Side chains at the interface of a minibinder and a PAS domain

A phenylalanine on the target's beta sheet sits at the heart of this site, meeting both a helix and a strand of a 91-residue minibinder. The target is a PAS domain-containing protein from Pseudomonadota, possibly a single domain of it.

Target sequence: MSTASQPRGLLTHLRLRRRDAHLEGRLAAIERSQAVIEFDLDGTILDANANFLDAFGCRLEDVRGRHHRMFVDADEAAGEGYREFWRALGRGEFLSGQFRRLRPDGREVWLQATYNPLFDDAGRPVRVVKFASDITAQKQRDLDTGGQIAAIEQAMAVI

Starting binder: MPPEITADELLRILRESERLTKFVLEPLEDDRYRVELEIDGEVRRAVVRLSEGEAFEVLAAVSEAAHRRGLRPRFILGDPLTINLVPRPPQ

This is the structural model for those sequences.
């Protein structure tokens, strides 16, 4: 029975057979890649791939060990809904949707993402992985087009 | 001997499937993987070459397939990596 509190993450797990992907600045193909970030169950950042770091304009050493709330609007991060978000993930629930996040410089990033608990072989959640696509450009185009049309419908709740 | 398919063919299957219940990803040598898909209780196997980015795209596609159907994608870390698409418990 495992007693380790730091199991291997999904990024490390997939790289076990490919530890030669050692390149600084990464030569990995940029097409069709997901932005990937891993957390412990309380939301502490454990690892992230280049696509995530590029989308947020940061480096892994600057975010590892910090909490996911660093990318979340301060009012949302202080709310009970945000605390329940992490408690639900810690219970093994998964979440999906479009999320507004903030880069460290304060600019918006919109993500289409899933948050997926990772389980050990005893059936216990041990980490959370987020798969995300950066949809910021699509949101900007939608706002430009929607601004012309939806200026009339601005009173509606938006999702 | 399982057939070899492309990453695009695998992604199409995952994105179009309405009945996937299990996905297994087993690393082989280099960038090759053995995949197993359980669809309607029938197991289909293939070999595929995936870059690291394509492997994550595949895993994200499995997660999205579960989401479209209101299922939970349970990622079980191990060798191989297994994802079970399971119903939500009754509320």
């Amino acid at each position: 029975m495992s007693t380790a509190s730091q199991p291997r993450g999904l990024l490390t797990h997939l790289r076990l057979r490919r530890r030669d992907a050692h390149l600084e600045g990464r030569l990995a193909a940029i097409e069709r890649s997901q932005a990937v970030i891993e957390f412990d169950l309380d939301g502490t950042i454990l690892d992230a791939n280049a696509n995530f770091l590029d989308a947020f304009g940061c480096r892994l050493e600057d975010v590892r060990g910090r909490h996911h709330r660093m990318f979340v609007d301060a009012d949302e991060a202080a709310g009970e809904g945000y605390r329940e978000f992490w408690r639900a993930l810690g219970r093994g629930e998964f979440l999906s949707g479009q999320f507004r996040r903030l880069r460290p410089d304060g600019r918006e990033v919109w993500l289409q993402a899933t948050y997926n608990p990772l389980f050990d072989d005893a059936g216990r959640p041990v980490r959370v992985v987020k798969f995300a696509s950066d949809i910021t450009a699509q949101k900007q185009r939608d706002l430009d087009t929607g601004g012309q049309i939806a200026a009339i419908e601005q009173a509606m709740a938006v999702i | 001997m399982p057939p070899e398919i492309t990453a695009d063919e695998l992604l199409r299957i995952l994105r179009e499937s309405e009945r996937l219940t299990k996905f297994v990803l087993e690393p082989l040598e280099d960038d090759r993987y053995r995949v197993e898909l359980e669809i309607d209780g029938e197991v289909r196997r293939a070999v595929v070459r995936l870059s690291e980015g394509e492997a994550f795209e595949v895993l994200a596609a499995v997660s999205e397939a579960a989401h479209r159907r209101g299922l939970r994608p349970r990622f079980i870390l191990g060798d191989p990596l297994t994802i079970n698409l399971v119903p939500r418990p009754p509320q």

That residue, target Phe131, contacts Leu59 and Ala60 in the binder's second helix and Phe75 in its fourth strand. Every structure and outcome here is computed rather than measured, each effect coming from a comparison of predicted interfaces. All mutations are in the binder, and each trial is made on the running best and judged against it.

1. What does Glu57Met do in the second helix? Prediction: The modelled interaction gets stronger. The glutamate only grazes target Arg32, Ser33 and Gln34, whereas methionine settles against Arg32 and Ser33, and binder Glu54 also comes to rest on Arg32. A flexible, nonpolar side chain probably suits the hydrocarbon stretch of that arginine. The mutation is carried forward.

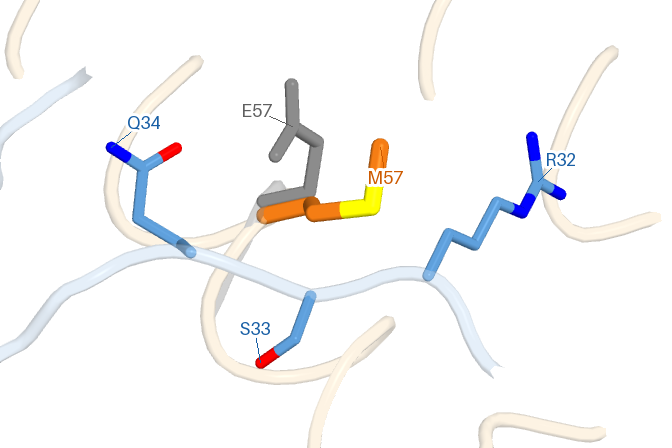
Glu57Met, with the old side chain in gray, the new one in orange, and target Arg32, Ser33 and Gln34 in blue. Dashes in these pictures mark polar contacts in a single prediction; the text follows the consensus of the predictions, so the two can differ.

2. What follows from Glu52Tyr, earlier in the same helix? Prediction: Computed binding is about the same. Tyrosine turns a faint contact with target Arg15 into packing against Arg15, Arg18 and Glu24, with hydrogen bonds to Arg15 and Glu24. Losses elsewhere may cancel the gain: binder Phe56 leaves target Leu10, and binder Leu77 loses its backbone hydrogen bond to target Phe119. The mutation is not kept.

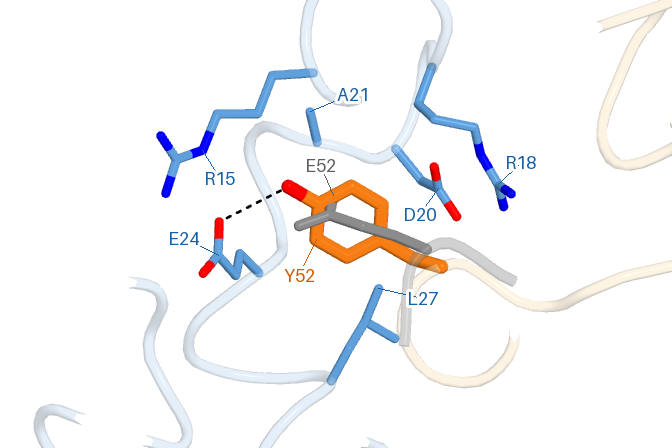
Glu52Tyr near target Arg15, Arg18 and Glu24.

3. How does the design fare with Leu50Phe/Ser63His/Phe75Tyr? Prediction: Modelled binding is reduced. Position 50, in the third strand, loses its backbone hydrogen bond to target Arg18, and histidine in the second helix lacks the serine's bonds to target Thr114 and Asn116. Tyr75 keeps the old ring's contacts and adds target Leu10. The missing bonds may matter, but the pose also shifts and no single mutation can be blamed. The running best stands.

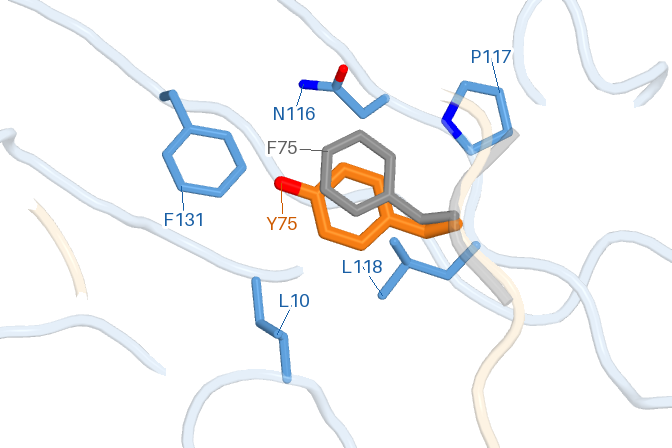
Phe75Tyr among target Leu10, Asn116, Leu118 and Phe131.

4. What happens at position 57 with Met57Thr? Prediction: The modelled interaction weakens. Threonine makes a hydrogen bond to the backbone of target Arg32 but gives up the packing against Arg32 and Ser33. Covering this target loop seems to be worth more than that bond, so methionine stays.

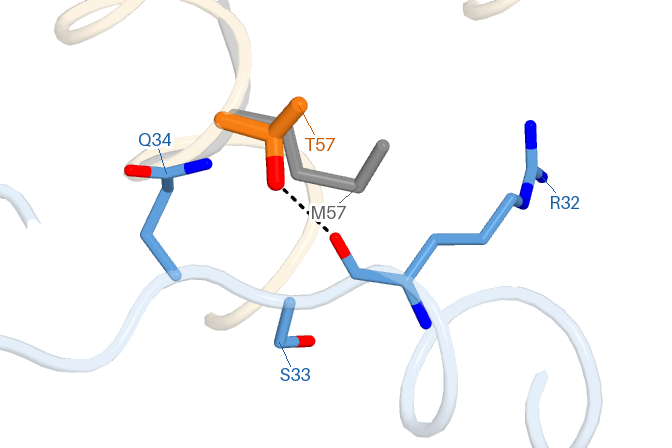
Met57Thr beside target Arg32, Ser33 and Gln34.

5. What is the effect of Asp8Phe/Phe56Leu/Ala60Gln, spanning the first and second helices? Prediction: Expected binding falls sharply. Phe8 cannot form the aspartate's salt bridge to target Arg32. Leu56 keeps target Val36 but trades Leu10, Leu11 and Leu14 for Leu16, while Gln60 swaps packing against target Gln34 and Phe131 for a hydrogen bond to Gln34. The binder shifts and its Glu54 and Met57 also let go of Arg32, plausibly much of the cost. None is retained.

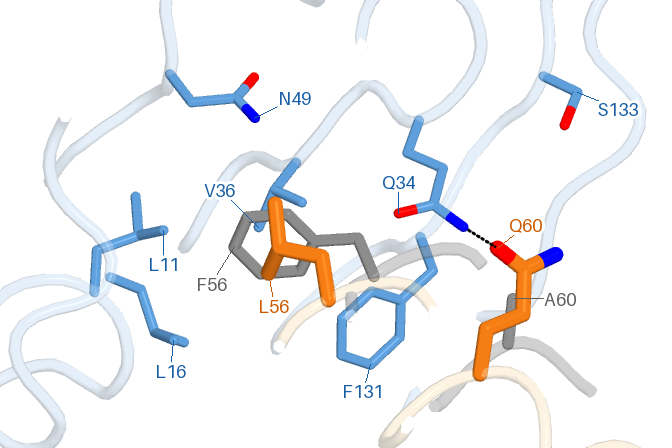
Phe56Leu/Ala60Gln with target Leu16, Gln34, Val36 and Phe131.

6. What comes of Gly53Leu in the second helix? Prediction: The computed interaction becomes much weaker. Glycine lies lightly against target Arg32, Ser33 and Gln34, while leucine reaches Leu27 and Ile30 instead. Binder Asp8 and Glu54 both lose their salt bridges to Arg32. This suggests that having no side chain here lets the helix sit close to the target loop. Glycine remains.

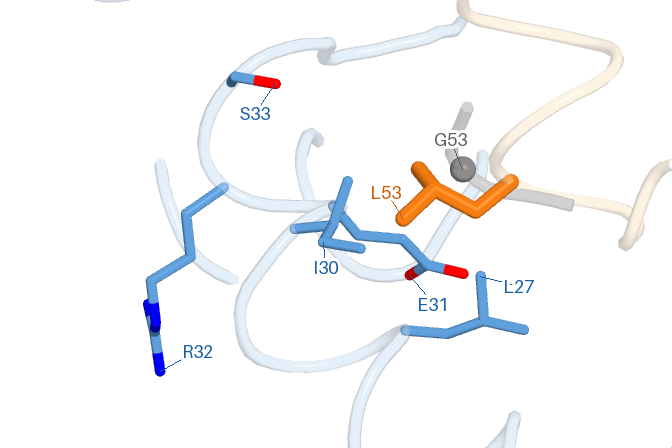
Gly53Leu near target Leu27, Ile30 and Arg32.

7. How does Asp30Glu, in a binder loop, affect the interface? Prediction: Modelled binding is essentially unchanged. The aspartate brushes target Arg17 and Arg18, and the glutamate makes a backbone hydrogen bond to Arg17. With the charge preserved, the extra length appears to matter little, and the running best keeps Asp30.

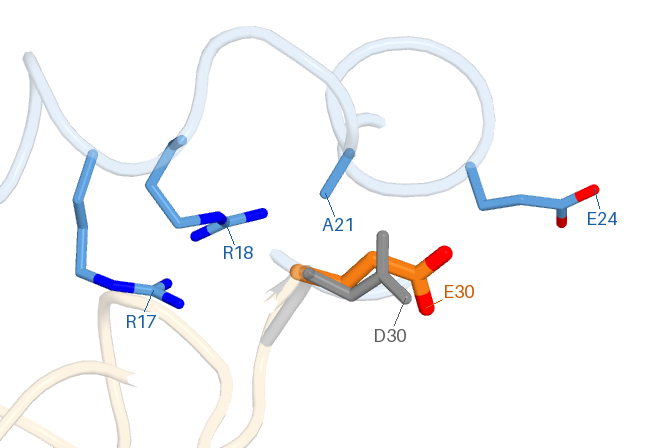
Asp30Glu beside target Arg17 and Arg18.

8. What about its neighbour, with Asp31Asn? Prediction: The computed interaction holds steady. Asparagine forms hydrogen bonds to target Arg18 and Glu24, where aspartate hardly reaches Arg18. Such bonds may do little more than replace bonds to water. The mutation is set aside.

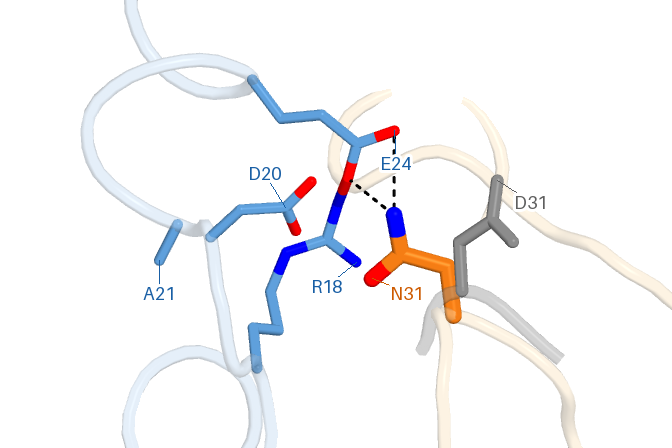
Asp31Asn with target Arg18 and Glu24.

9. What results from Tyr33Trp/Met57Ser/Gly78Arg? Prediction: Expected binding is reduced. In the second strand, tryptophan rests against target Leu14 and Arg17, where tyrosine only skims Leu14 and Arg18. Loop residue 78 exchanges a backbone hydrogen bond to target His13 for a salt bridge to Asp121. Ser57, like threonine before it, bonds to the backbone of target Arg32 but loses the methionine's packing, making it a likely though unproven contributor. The set is dropped.

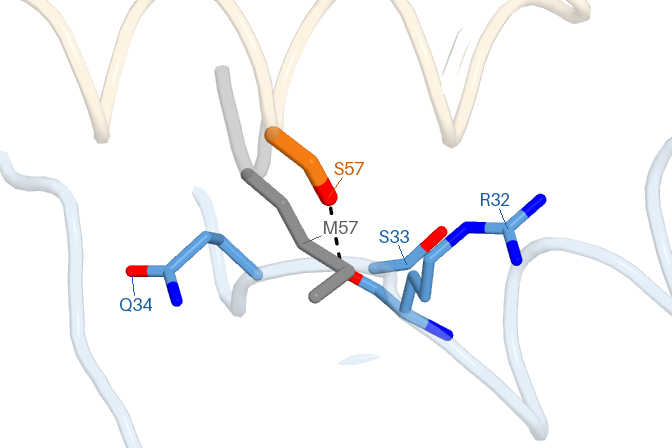
Met57Ser next to target Arg32, Ser33 and Gln34.

10. What does the loop mutation Asp79Glu do? Prediction: There is no clear change in modelled binding. The salt bridge to target Arg17 disappears, as does the backbone hydrogen bond from binder Gly78 to target His13. The contacts do not explain why these losses are tolerated. Asp79 stays.

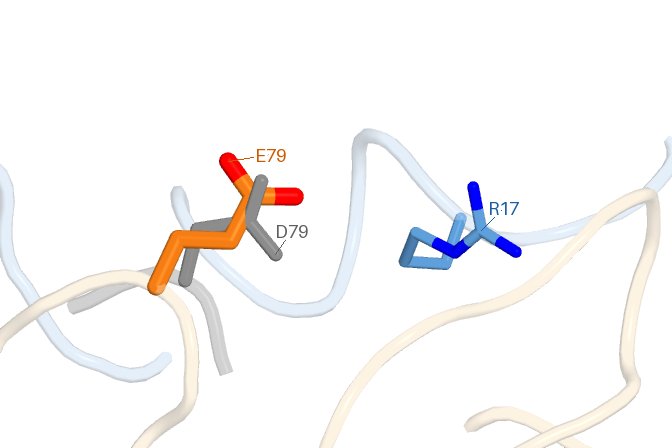
Asp79Glu and target Arg17.

11. How does the complex respond to Asp31Leu/Pro73Tyr/Gly78Tyr? Prediction: Computed binding is greatly reduced. Leu31 moves from the edge of target Arg18 onto Arg17 and Ala21. Tyr73, in the fourth strand, keeps target Phe94 and adds a hydrogen bond to Asn116, while Tyr78 meets target Pro7 and loses the bond to His13. Binder Arg72 and Leu77 lose hydrogen bonds to the target backbone, so the bulky rings may unsettle this strand. The running best is unaltered.

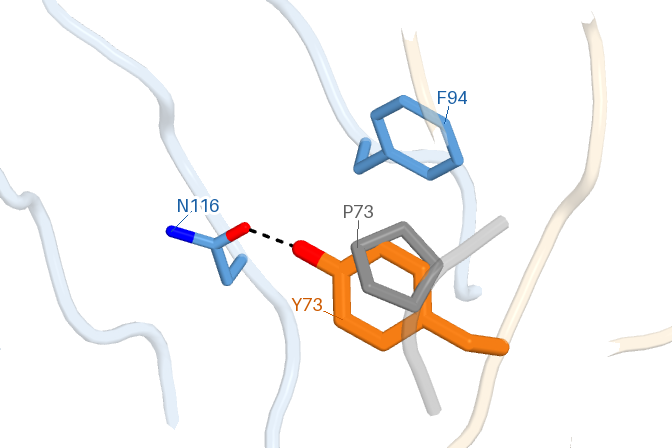
Pro73Tyr with target Phe94 and Asn116.

12. What happens with Asp31Ser alone? Prediction: The modelled interaction is about as strong as before. A marginal contact with target Arg18 gives way to no lasting contact. Together with the asparagine result, this suggests that small polar residues are interchangeable here. Asp31 is retained.

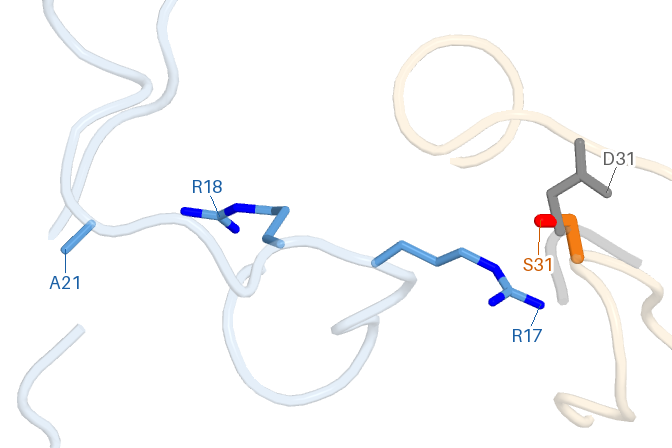
Asp31Ser near target Arg17, Arg18 and Ala21.

13. What is the effect of Glu52Tyr/Phe56Ile/Arg74Ile? Prediction: Modelled binding is improved. Where glutamate just reaches target Arg15, Tyr52 lies across Leu14, Arg15, Arg18, Ala21 and Glu24. Ile56 leaves the target leucines and Val36 for Gln34, binder Leu59 picks up target Leu14, and Ile74 maintains the fourth strand's contact with target Phe119. Since Glu52Tyr alone is neutral, the smaller residue at 56 may help the tyrosine settle, though Ile74 could also contribute. All three join the running best.

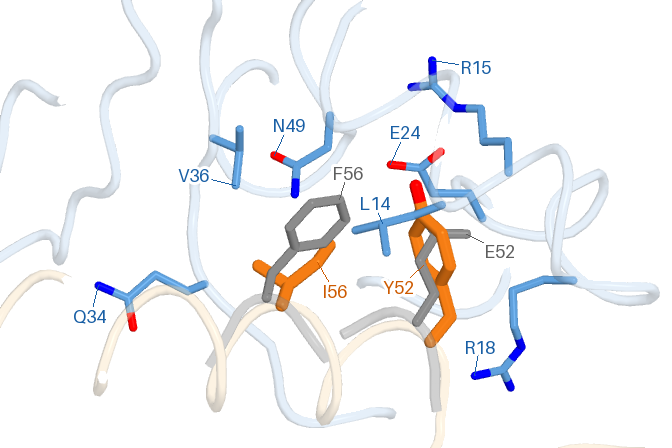
Glu52Tyr/Phe56Ile among target Leu14, Arg15, Arg18, Glu24 and Gln34.

14. What follows from Ala60Asn/Phe75Asn/Gly78Phe? Prediction: The computed interaction is far weaker. The binder can no longer be placed reliably, so its new contacts are unknown. In the running best, Ala60 and Phe75 both lean on target Phe131, Phe75 also covers Asn116 and Leu118, and Gly78 bonds to target His13. Asparagines probably suit this largely nonpolar patch poorly, although Phe78 may share the blame. All are discarded.

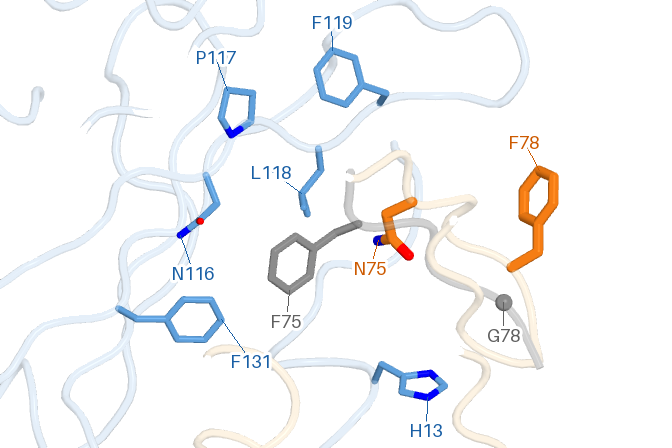
Phe75Asn/Gly78Phe with target His13, Asn116, Leu118 and Phe131.

15. How does Ser51Ile/Glu54Asn/Leu59Ile play out, in and just before the second helix? Prediction: Expected binding declines. Ile51 loses the serine's faint contacts with target Arg18 and Glu31. Neutral Asn54 gives up the salt bridge and packing with target Arg32, and Ile59 holds target Leu14 and Phe131 but not Leu10. Binder Tyr52 also slips off target Leu14 and Arg15. Any of these losses could contribute, and the running best stands.

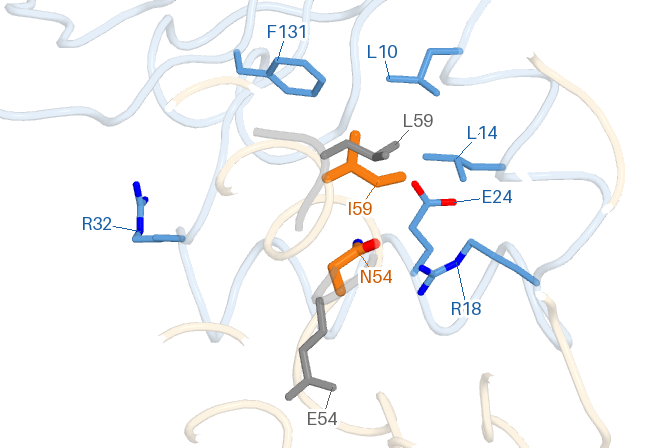
Glu54Asn/Leu59Ile with target Leu10, Leu14, Arg32 and Phe131.

16. What comes of Ser51Glu/Ala60Tyr/Leu77Thr? Prediction: The modelled interaction weakens greatly. Glu51 finds no stable partner, and Tyr60 meets target Gln34 and Phe131 just as alanine does. Loop residue Thr77 keeps target Leu118 and regains the backbone bond to Phe119, but loses Gly9, Leu10 and His13. Salt bridges to target Arg19 and Arg32 also break. Crowding at 60 and reduced coverage at 77 are plausible causes. Nothing is carried forward.

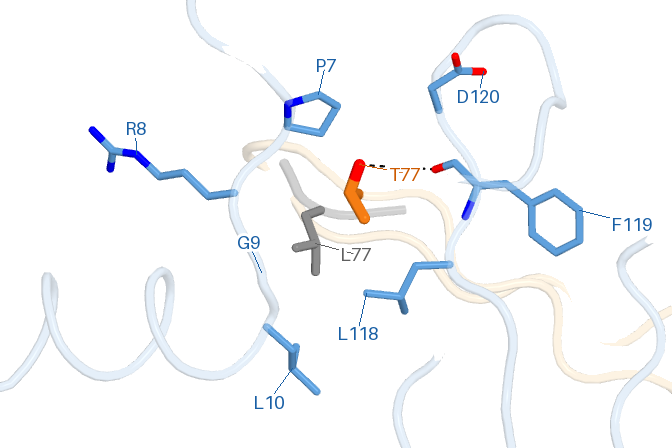
Leu77Thr near target Gly9, Leu10, Leu118 and Phe119.

17. What does Leu50Tyr/Ser51Ala/Leu77Phe do? Prediction: Computed binding drops steeply. Phe77 keeps the leucine's partners, adding target Arg8 and a backbone bond to Phe119. However, neither Tyr50 nor Ala51 holds the target, and the hydrogen bonds from binder positions 50 and 33 to target Arg18 vanish. Binder Tyr52 also leaves target Glu24. Losses around Arg18 may outweigh the added contacts, though the mutations are not separated. The set is not adopted.

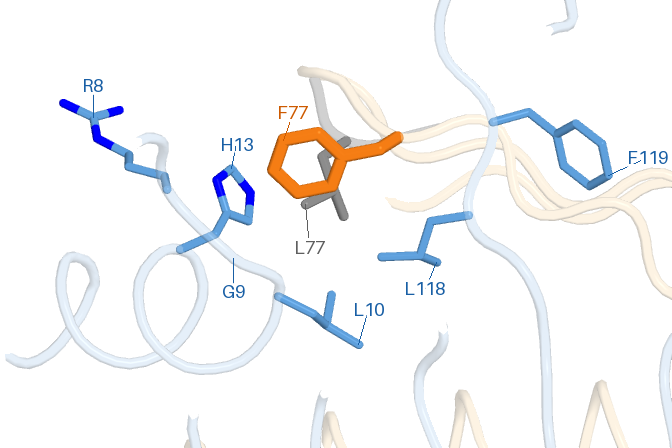
Leu77Phe among target Arg8, Leu10, His13, Leu118 and Phe119.

The overall best is the design from trial 13, carrying Glu52Tyr/Phe56Ile/Glu57Met/Arg74Ile. Its predicted binding is greatly improved over the start, and its interface is modelled with confidence.

Final binder: MPPEITADELLRILRESERLTKFVLEPLEDDRYRVELEIDGEVRRAVVRLSYGEAIMVLAAVSEAAHRRGLRPIFILGDPLTINLVPRPPQ

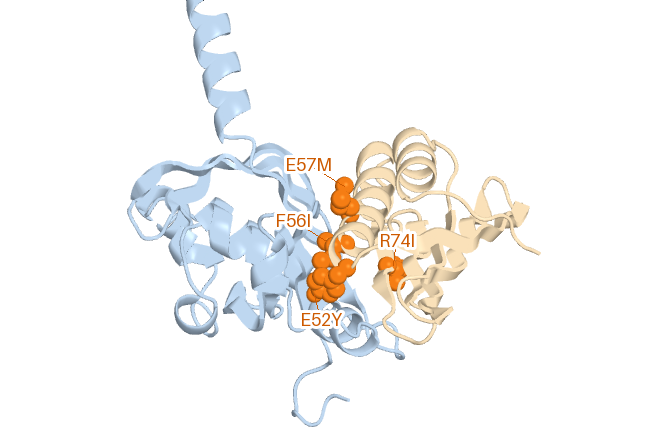
The whole final complex, with the target in pale blue, the binder in pale orange, and side chains that differ from the start as orange spheres.

What does this target want from a binder? The predictions favor nonpolar side chains over target Phe131, Leu118 and Leu10, supplied by binder Leu59, a small Ala60, an aromatic Phe75 and Leu77. Beside them, binder Ser63 and His67 offer hydrogen bonds to the polar part of the sheet, around target Asn116.

At target Arg32, the predictions favor a long nonpolar side chain at binder position 57 and glycine at 53, both supported by single mutations, along with acidic partners at 8 and 54. Around target Arg18, they favor keeping binder Leu50 and placing tyrosine at 52 in company with isoleucines at 56 and 74. Binder positions 30, 31 and 79 tolerate conservative changes.

The models argue against a short polar residue at 57 and bulk at 53. Less directly, from combined mutations, they also argue against enlarging 50, 60 or 78 and removing the ring at 75. New contacts alone are a poor guide, since several designs gain them, lose their hold on target Arg18 or Arg32, and are predicted to bind more weakly.